# Reshaping an antibody interface with arsenate reductase

The target is an arsenate reductase from Rhodanobacteraceae: MAEAAVLYGLAGTDACRKACAWLDRFGHAYRFVDTQRERPAPEALKAWAQAAGGWDALADRSGRAWKGLLPQRRNPESDPEWTLLIREHPGVLRQPLAVLADGTLLLGFTGGQYEKRFGKGRATA

The starting binder is an antibody Fv: VH: EVQLVQSGAEVKKPGDSLKISCKGSGYTFTSYYLGWVRQKPGKGLEWMGIINPGNSDTRYSPSSLGQVSISVDKSISTAYLQWSSLKASDTAMYYCAREGDYTEDSDMVDYFKYWGQGTLVTVSS VL: QSVLTQPPSVSAAPGQKVTISCSGSNSNIDLFGASWYQQLPETAPKLLIYESSKRASGIPDRFSGSKSGTSATLGITGLQTGDEADYYCGTLGDDPKTLVFGTGTKVTVL

Predicted starting complex, target first:
């Protein structure tokens, strides 16, 4: 039943470390892909953008990586511009980006979001 | 209300076997991790291990691994801590405790919200 | 396994404030925060604070928690004789499947 989820992101970030620790603690299988070492292919990024409802849903405009971009890079206008930007600056992705076994995406980490999707137990009413 | 009721105090000799219990009520027993915490006379709290009662997945502290067994009988909402051969150094108060609840903004449930009253185990010749 | 170090004891007069530190050697307090427990004499521990600063239900607001880096702090204002107890911090262990408690702090009300 539990085909492993694949999580993408920068391994040293707080959100990615929290997500992996959560999955480890509660016994869920997953694989982590460090986007600094293995840049996502342009076709994967495009597919994720389509699944998420657009490139704006994938980008973390509030993060340090986005705010460190040159101003002219902050308004990508095409799929090639977006894929180049994210491949050059993987920290721009909302991370961790989890691709679940059914193909759906989770963007970012909260324990509540992960408990809802991966399951651990329920609070007593 | 959530309650954890533990079995009564035990006086044993080195080499004896022992199984103490913790019965949970007021919540869905299989939905929350349950842990065991030891407190030797005059000492602090020491985490011993934790179990997922839904699937019996169990984690032990390094000092408890191979020394004690944690199990559940989910049909009666009861967790157990068991020794095959007690030592004098096992003299301690033993608490069971249930993990806290998840909320939407929780990052990790890594704390104990409800505690049993404790079971004093005395091992002496 | 990492140790969460607390001062062995603190004391103050009624009405005063005490603080208790909890220092870890890894980043788990920074990432996941800390919990705090009160153990009154001859009783089971009771949760005071979770996720560094959230009070458990029924805990008065004179108990407060915070974190900074790899350290957490419990504050008790308006100290009362009923606060005389042992206090423990807790967080995730080095292995995220495990937990760890601090060394404990005895609070004495003078």
């Amino acid at each position: 039943m539990a085909e492993a989820a694949v999580l993408y992101g920068l391994a040293g970030t707080d959100a990615c470390r929290k997500a992996c620790a959560w999955l480890d603690r509660f016994g869920h299988a997953y694989r982590f892909v460090d986007t600094q070492r293995e840049r996502p292919a342009p076709e994967a990024l495009k597919a994720w953008a389509q699944a998420a409802g657009g490139w704006d849903a994938l980008a973390d405009r509030s993060g340090r990586a986005w705010k460190g971009l040159l101003p002219q890079r902050r308004n990508p206008e095409s799929d090639p511009e977006w894929t180049l930007l994210i491949r050059e600056h993987p920290g721009v992705l909302r991370q961790p980006l989890a691709v679940l076994a059914d193909g759906t995406l989770l963007l970012g980490f909260t324990g509540g979001q992960y408990e809802k999707r991966f399951g651990k137990g329920r609070a007593t009413a | 209300e959530v309650q954890l009721v533990q079995s009564g105090a035990e006086v044993k000799k080195p080499g004896d076997s022992l199984k103490i219990s913790c019965k949970g009520s007021g919540y869905t027993f299989t939905s929350y991790y349950l842990g065991w915490v030891r407190q030797k006379p005059g000492k602090g709290l020491e985490w011993m291990g934790i179990i997922n009662p839904g699937n019996s997945d169990t984690r032990y502290s390094p000092s408890s691994l191979g020394q004690v067994s944690i199990s559940v009988d989910k049909s009666i909402s009861t967790a157990y801590l068991q020794w095959s051969s007690l030592k004098a150094s096992d003299t301690a108060m033993y608490y069971c405790a249930r993990e806290g609840d998840y909320t939407e903004d929780s990052d990790m449930v890594d704390y104990f919200k409800y505690w049993g009253q404790g079971t004093l185990v005395t091992v002496s010749s | 396994q990492s140790v969460l170090t607390q001062p062995p004891s603190v004391s103050a007069a009624p009405g005063q404030k005490v603080t208790i530190s909890c220092s870890g050697s890894n980043s788990n307090i920074d990432l996941f925060g800390a919990s705090w427990y009160q153990q009154l004499p001859e009783t089971a521990p009771k949760l005071l604070i979770y996720e560094s600063s959230k009070r458990a239900s029924g805990i008065p607001d004179r108990f407060s928690g915070s974190k900074s880096g790899t350290s957490a702090t419990l504050g008790i204002t308006g100290l009362q004789t009923g606060d005389e107890a042992d206090y423990y911090c807790g967080t995730l262990g080095d292995d995220p499947k495990t937990l760890v408690f601090g060394t404990g702090t005895k609070v004495t009300v003078l």

The site combines a helical stretch from D14 to F26, a patch from F109 to E115, and a loop around K120. Antibody residues carry H: or L: for the heavy or light chain and are numbered sequentially along each chain; target residues have no prefix.

All structures and binding effects here are computed, not measured in a laboratory. Each step modifies the baseline, meaning the best design so far.

## Along the target's helical stretch

In step 1, the predicted interaction between the target and the L:K97->M + L:L99->I variant suffers badly. In the baseline, L:K97 lies against D24 and R25, while L:L99 only grazes R25. Methionine keeps a long side chain but removes a positive charge beside acidic D24, which may matter. The variant cannot be placed reliably, however, and either change could be responsible.

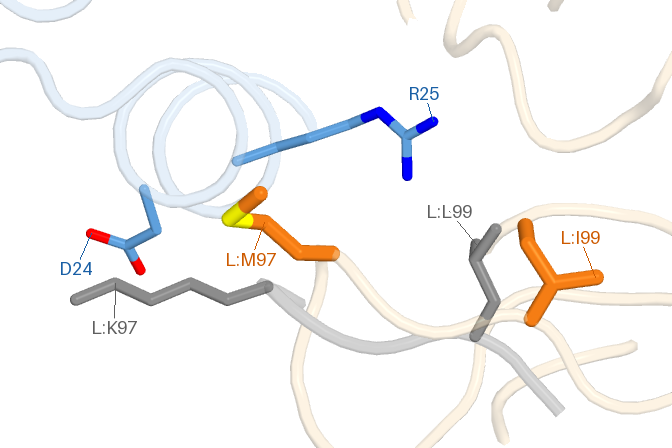
L:K97->M + L:L99->I near D24 and R25, with old side chains in gray, new ones in orange and target residues in blue. The close-ups each come from a single predicted structure, whose polar contacts are dashed; only those that persist from model to model count as bonds in the text.

According to the structural model, step 2, H:Y33->L + H:Y102->F, decreases binding. Leucine keeps the contact that H:Y33 makes with F26 and also reaches R25. H:F102 stays against W22, G111, E115 and K120, but it leaves F26 and lacks the hydroxyl to hydrogen-bond with W22. Elsewhere, H:N52 gains a hydrogen bond to the K120 backbone, H:S106 loses one to G112, and H:M108 parts from F26. Looser packing around F26 is a plausible cost.

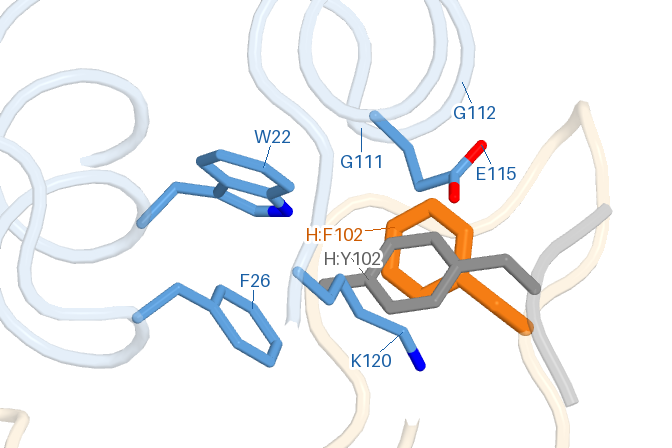
H:Y102->F among W22, F26, G111, G112, E115 and K120.

Step 3 is H:D101->N + L:L31->F: predicted binding deteriorates sharply versus the baseline. H:D101 has no lasting target contact, whereas L:L31 nestles against D14, R17 and K18. No dependable bound structure emerges. A rigid ring may fit poorly among those side chains, or removing the aspartate's charge may disturb CDR-H3, the heavy chain's third binding loop.

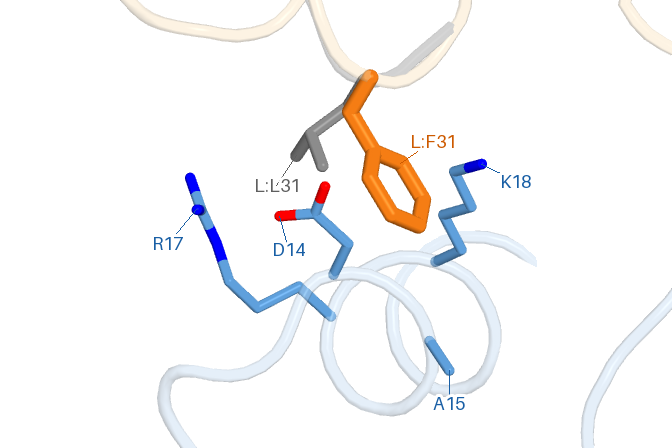
L:L31->F near D14, A15, R17 and K18, with the variant overlaid on the earlier design's pose.

If the binder undergoes H:Y33->W + L:L31->F in step 4, its complex is expected to form far less readily. Both changes enlarge a contacting side chain, one beside F26 and the other beside D14, R17 and K18, and the binding geometry becomes uncertain. L:L31->F now appears in two large losses, which casts suspicion on it without isolating it.

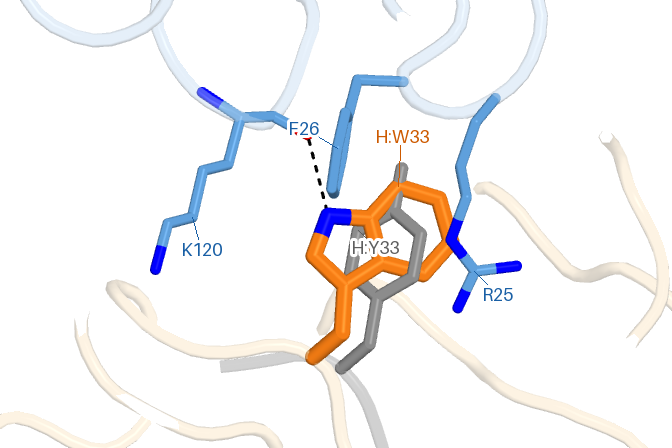
H:Y33->W beside R25, F26 and K120.

## CDR-H3 and its surroundings

Computationally, the step 5 binder carrying H:E99->Q + L:F32->E binds less favorably than the baseline. H:E99 originally forms a salt bridge with K120, and L:F32 covers K18 and A21. The variant sits differently on the target, with H:Q99 hydrogen-bonding to R17 and L:E32 finding no steady partner. Giving up both a charge pair and a nonpolar contact probably undermines the original arrangement. Placing glutamate near a lysine does not guarantee a salt bridge.

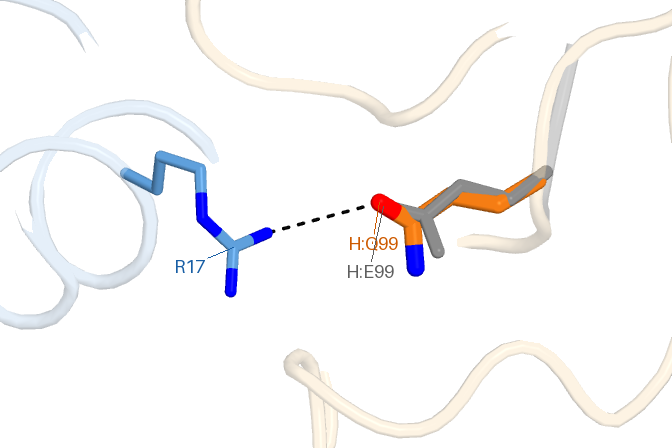
H:E99->Q near R17, with the old binder overlaid on the new pose.

Relative to the baseline, H:Y102->K + H:S106->Y in step 6 makes the modelled interaction much weaker. H:Y102 spans W22, F26, G111, E115 and K120, while the H:S106 backbone hydrogen-bonds to the backbones of G111 and G112. The new contacts cannot be read with confidence. Lysine gives up the aromatic surface and could repel K120, and a bulky tyrosine may prevent a close approach to the glycines.

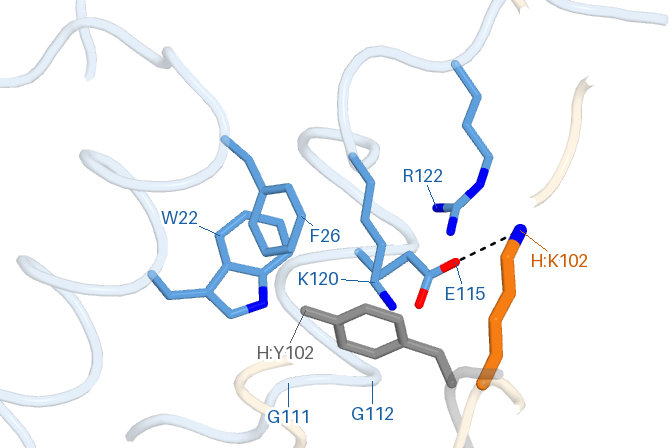
H:Y102->K among W22, F26, G111, G112, E115, K120 and R122.

In step 7, the computed interaction between the target and the H:S31->Q + H:E99->W variant suffers greatly. Small H:S31 rests against R122 in the baseline, and H:E99 pairs with K120. The variant has no well-defined placement. As in step 5, a loss accompanies removal of the H:E99 charge, suggesting that an acid suits this basic region, though added bulk at either position could contribute.

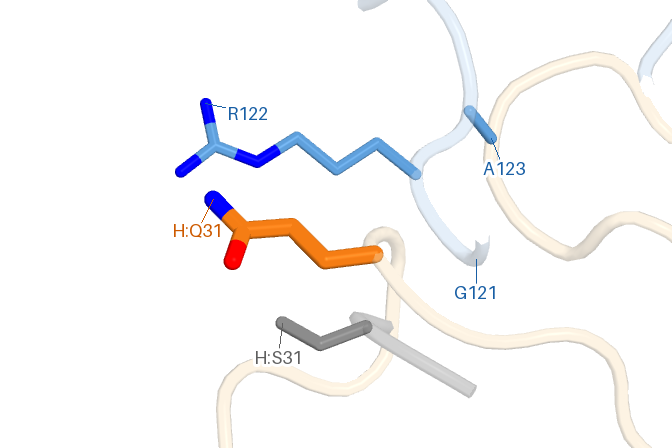
H:S31->Q beside G121, R122 and A123.

According to the model, step 8, H:D107->Y + H:M108->Q, decreases binding steeply. H:D107 forms a salt bridge with K18 and touches F109, while H:M108 fits against A21, W22, R25 and F26. The variant yields no trustworthy pose, but its chemistry suggests two costs: tyrosine cannot keep the charge pair, and glutamine brings a polar amide to a largely hydrophobic patch. The starting design is still the baseline.

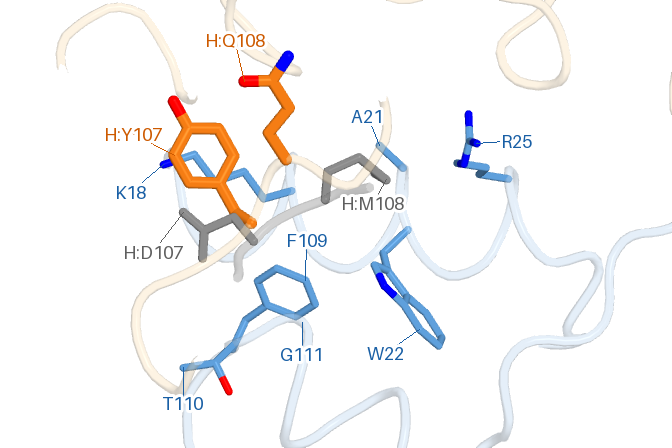
H:D107->Y + H:M108->Q with K18, A21, W22, R25, F109, T110 and G111.

Step 9 is H:Y102->F + H:T103->D: predicted binding improves, and this variant becomes the baseline. H:F102 gives up W22 and F26 and lies against G111, G112, E115 and K120. H:T103 only brushes G112, and its replacement holds no steady contact. H:S106 also loses its backbone bond to G112.

These contacts do not explain the gain. Aspartate might shape the loop or complement the site's positive charge from a distance. Since H:Y102->F also appears in step 2, the accompanying change seems to matter, and the hydrogen bond to W22 appears dispensable.

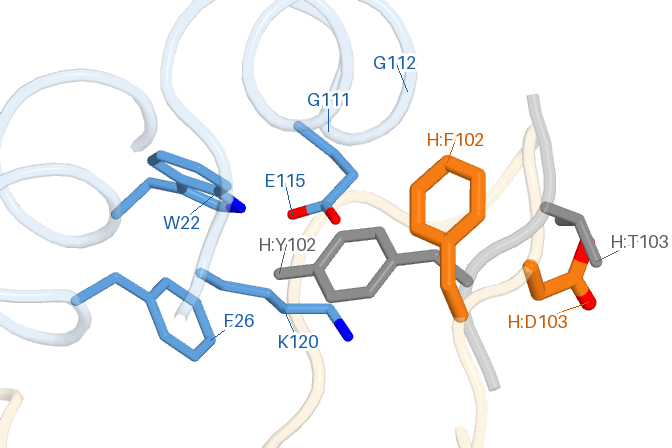
H:Y102->F + H:T103->D with W22, F26, G111, G112, E115 and K120.

## Around K18 and R25

If the new baseline undergoes H:S31->N + H:D107->E in step 10, the complex is predicted to form much less readily. H:S31 makes only glancing contact with R122, whereas H:D107 touches F109 and pairs with K18. The variant's placement is unresolved. Glutamate keeps the charge but adds a methylene group, so the salt bridge may depend on reach, although this pair alone cannot assign the blame.

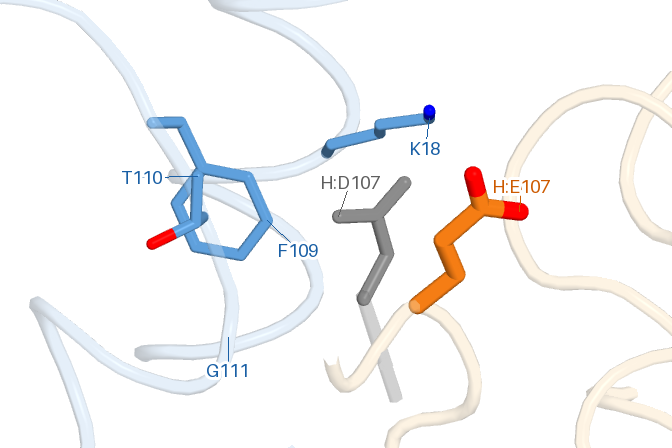
H:D107->E beside K18, F109, T110 and G111.

Computationally, the step 11 binder carrying H:Y33->W + H:V109->G compares very unfavorably with the baseline. Beforehand, H:Y33 touches F26 and hydrogen-bonds to the R25 backbone, while H:V109 uses its own backbone to bond with R25. No reliable complex shows what replaces these contacts. Glycine could in principle keep a backbone bond, but its flexibility and missing side chain may loosen the loop.

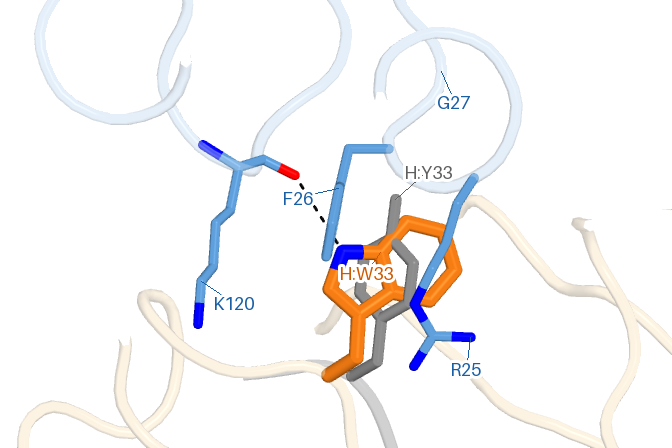
H:Y33->W with R25, F26, G27 and K120.

Relative to the baseline, L:L92->N + L:L99->A in step 12 makes the predicted interaction far weaker. L:L92 leans on R25, and L:L99 just reaches it. With one leucine made polar and the other shortened, the model finds no convincing arrangement. The leucines may support both the arginine's hydrocarbon stem and the antibody's own loops.

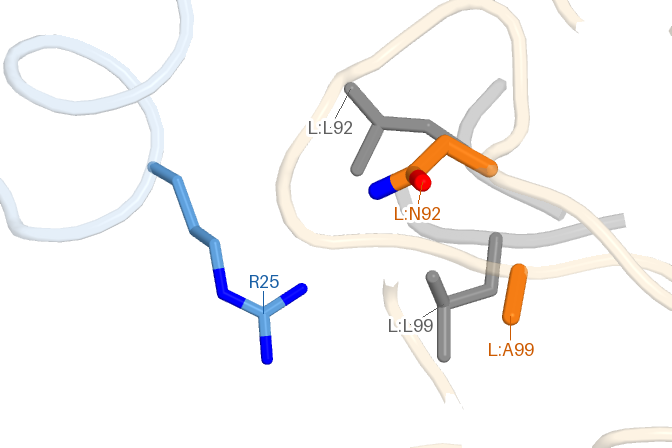
L:L92->N + L:L99->A next to R25.

## CDR-H1 and the rim of the site

In step 13, the modelled interaction between the target and the H:S31->N + H:K113->L variant benefits, and both changes are carried forward. H:N31 loses the serine's faint contact with R122, and neither H:K113 nor H:L113 touches the target consistently, so the contacts leave the gain unexplained. Removing a positive charge might ease the approach to a basic site. Because H:S31->N is tolerated here, H:D107->E becomes the likelier cause of the loss in step 10.

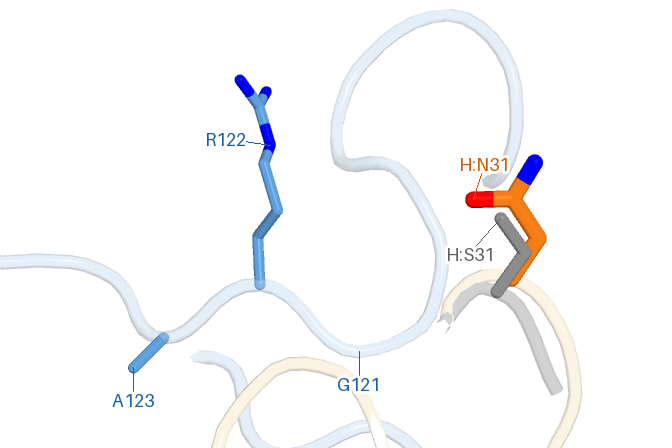
H:S31->N near G121, R122 and A123.

According to the structural model, step 14, H:Y32->H + H:Y33->W, increases binding, making this variant the baseline. Neither H:Y32 nor H:H32 holds a steady target contact. H:W33 stays against F26 but hydrogen-bonds to the backbone of K120 instead of R25. Elsewhere, H:R59 gains hydrogen bonds to the D24 and R25 backbones, and H:E99 gains a salt bridge with R25. In exchange, H:S106 loses its bond to G111, H:D107 packs less against K18, and L:L92 leaves R25.

Tryptophan offers both a broad ring and a hydrogen-bond donor, which may suit the space between F26 and K120. The losses in steps 4 and 11 could therefore stem from its partner changes, or tryptophan may need H:H32 or the updated baseline.

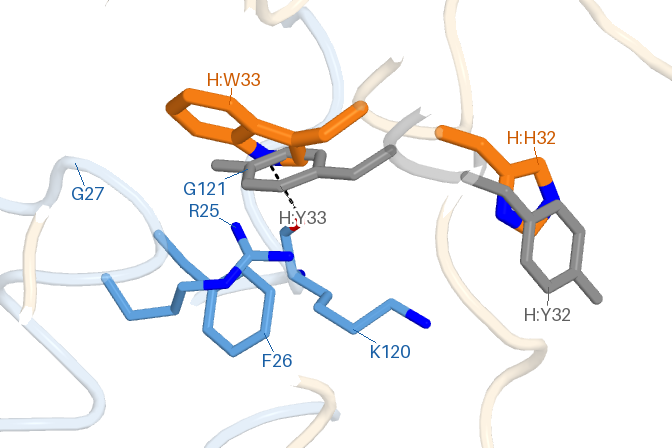
H:Y32->H + H:Y33->W with R25, F26, G27, K120 and G121.

## The interface as a whole

The best design comes from step 14 and is predicted to bind far better than the start. It carries H:S31->N + H:Y32->H + H:Y33->W + H:Y102->F + H:T103->D + H:K113->L, with the light chain unchanged.

Its sequence is: VH: EVQLVQSGAEVKKPGDSLKISCKGSGYTFTNHWLGWVRQKPGKGLEWMGIINPGNSDTRYSPSSLGQVSISVDKSISTAYLQWSSLKASDTAMYYCAREGDFDEDSDMVDYFLYWGQGTLVTVSS VL: QSVLTQPPSVSAAPGQKVTISCSGSNSNIDLFGASWYQQLPETAPKLLIYESSKRASGIPDRFSGSKSGTSATLGITGLQTGDEADYYCGTLGDDPKTLVFGTGTKVTVL

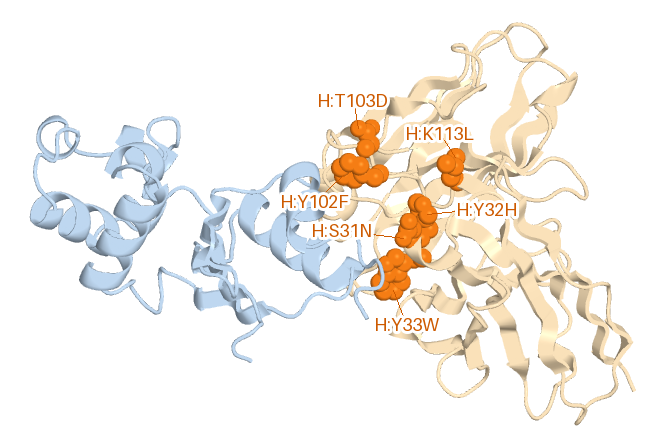
The final complex, with the target in pale blue, the binder in pale orange and side chains that differ from the start as orange spheres.

The predictions favor a nonpolar center: methionine at H:108 against A21, W22, R25 and F26, tryptophan at H:33 and valine at H:109 on F26, and an aromatic ring at H:102 over G112 and E115. Around it, they favor acids facing the target's bases, with H:D107 at K18 and H:E99 now at R25. H:R59, H:N52 and H:W33 add hydrogen bonds to the target's backbone, and H:N31 now touches R122. On the light chain, hydrophobic L:L31 and L:F32 cover the helical stretch, L:S27 bonds to R17, and L:P96 and L:K97 meet D24.

Because every change comes paired with another, advice on single positions remains an inference. The predictions argue against neutralizing H:E99, lengthening H:D107, putting polar or charged side chains at H:102 or H:108, reducing H:V109 to glycine, enlarging L:L31, or disturbing the light-chain residues near D24 and R25. They favor preserving that center and its charge pairs while varying the heavy-chain aromatics and nearby positions with little direct target contact.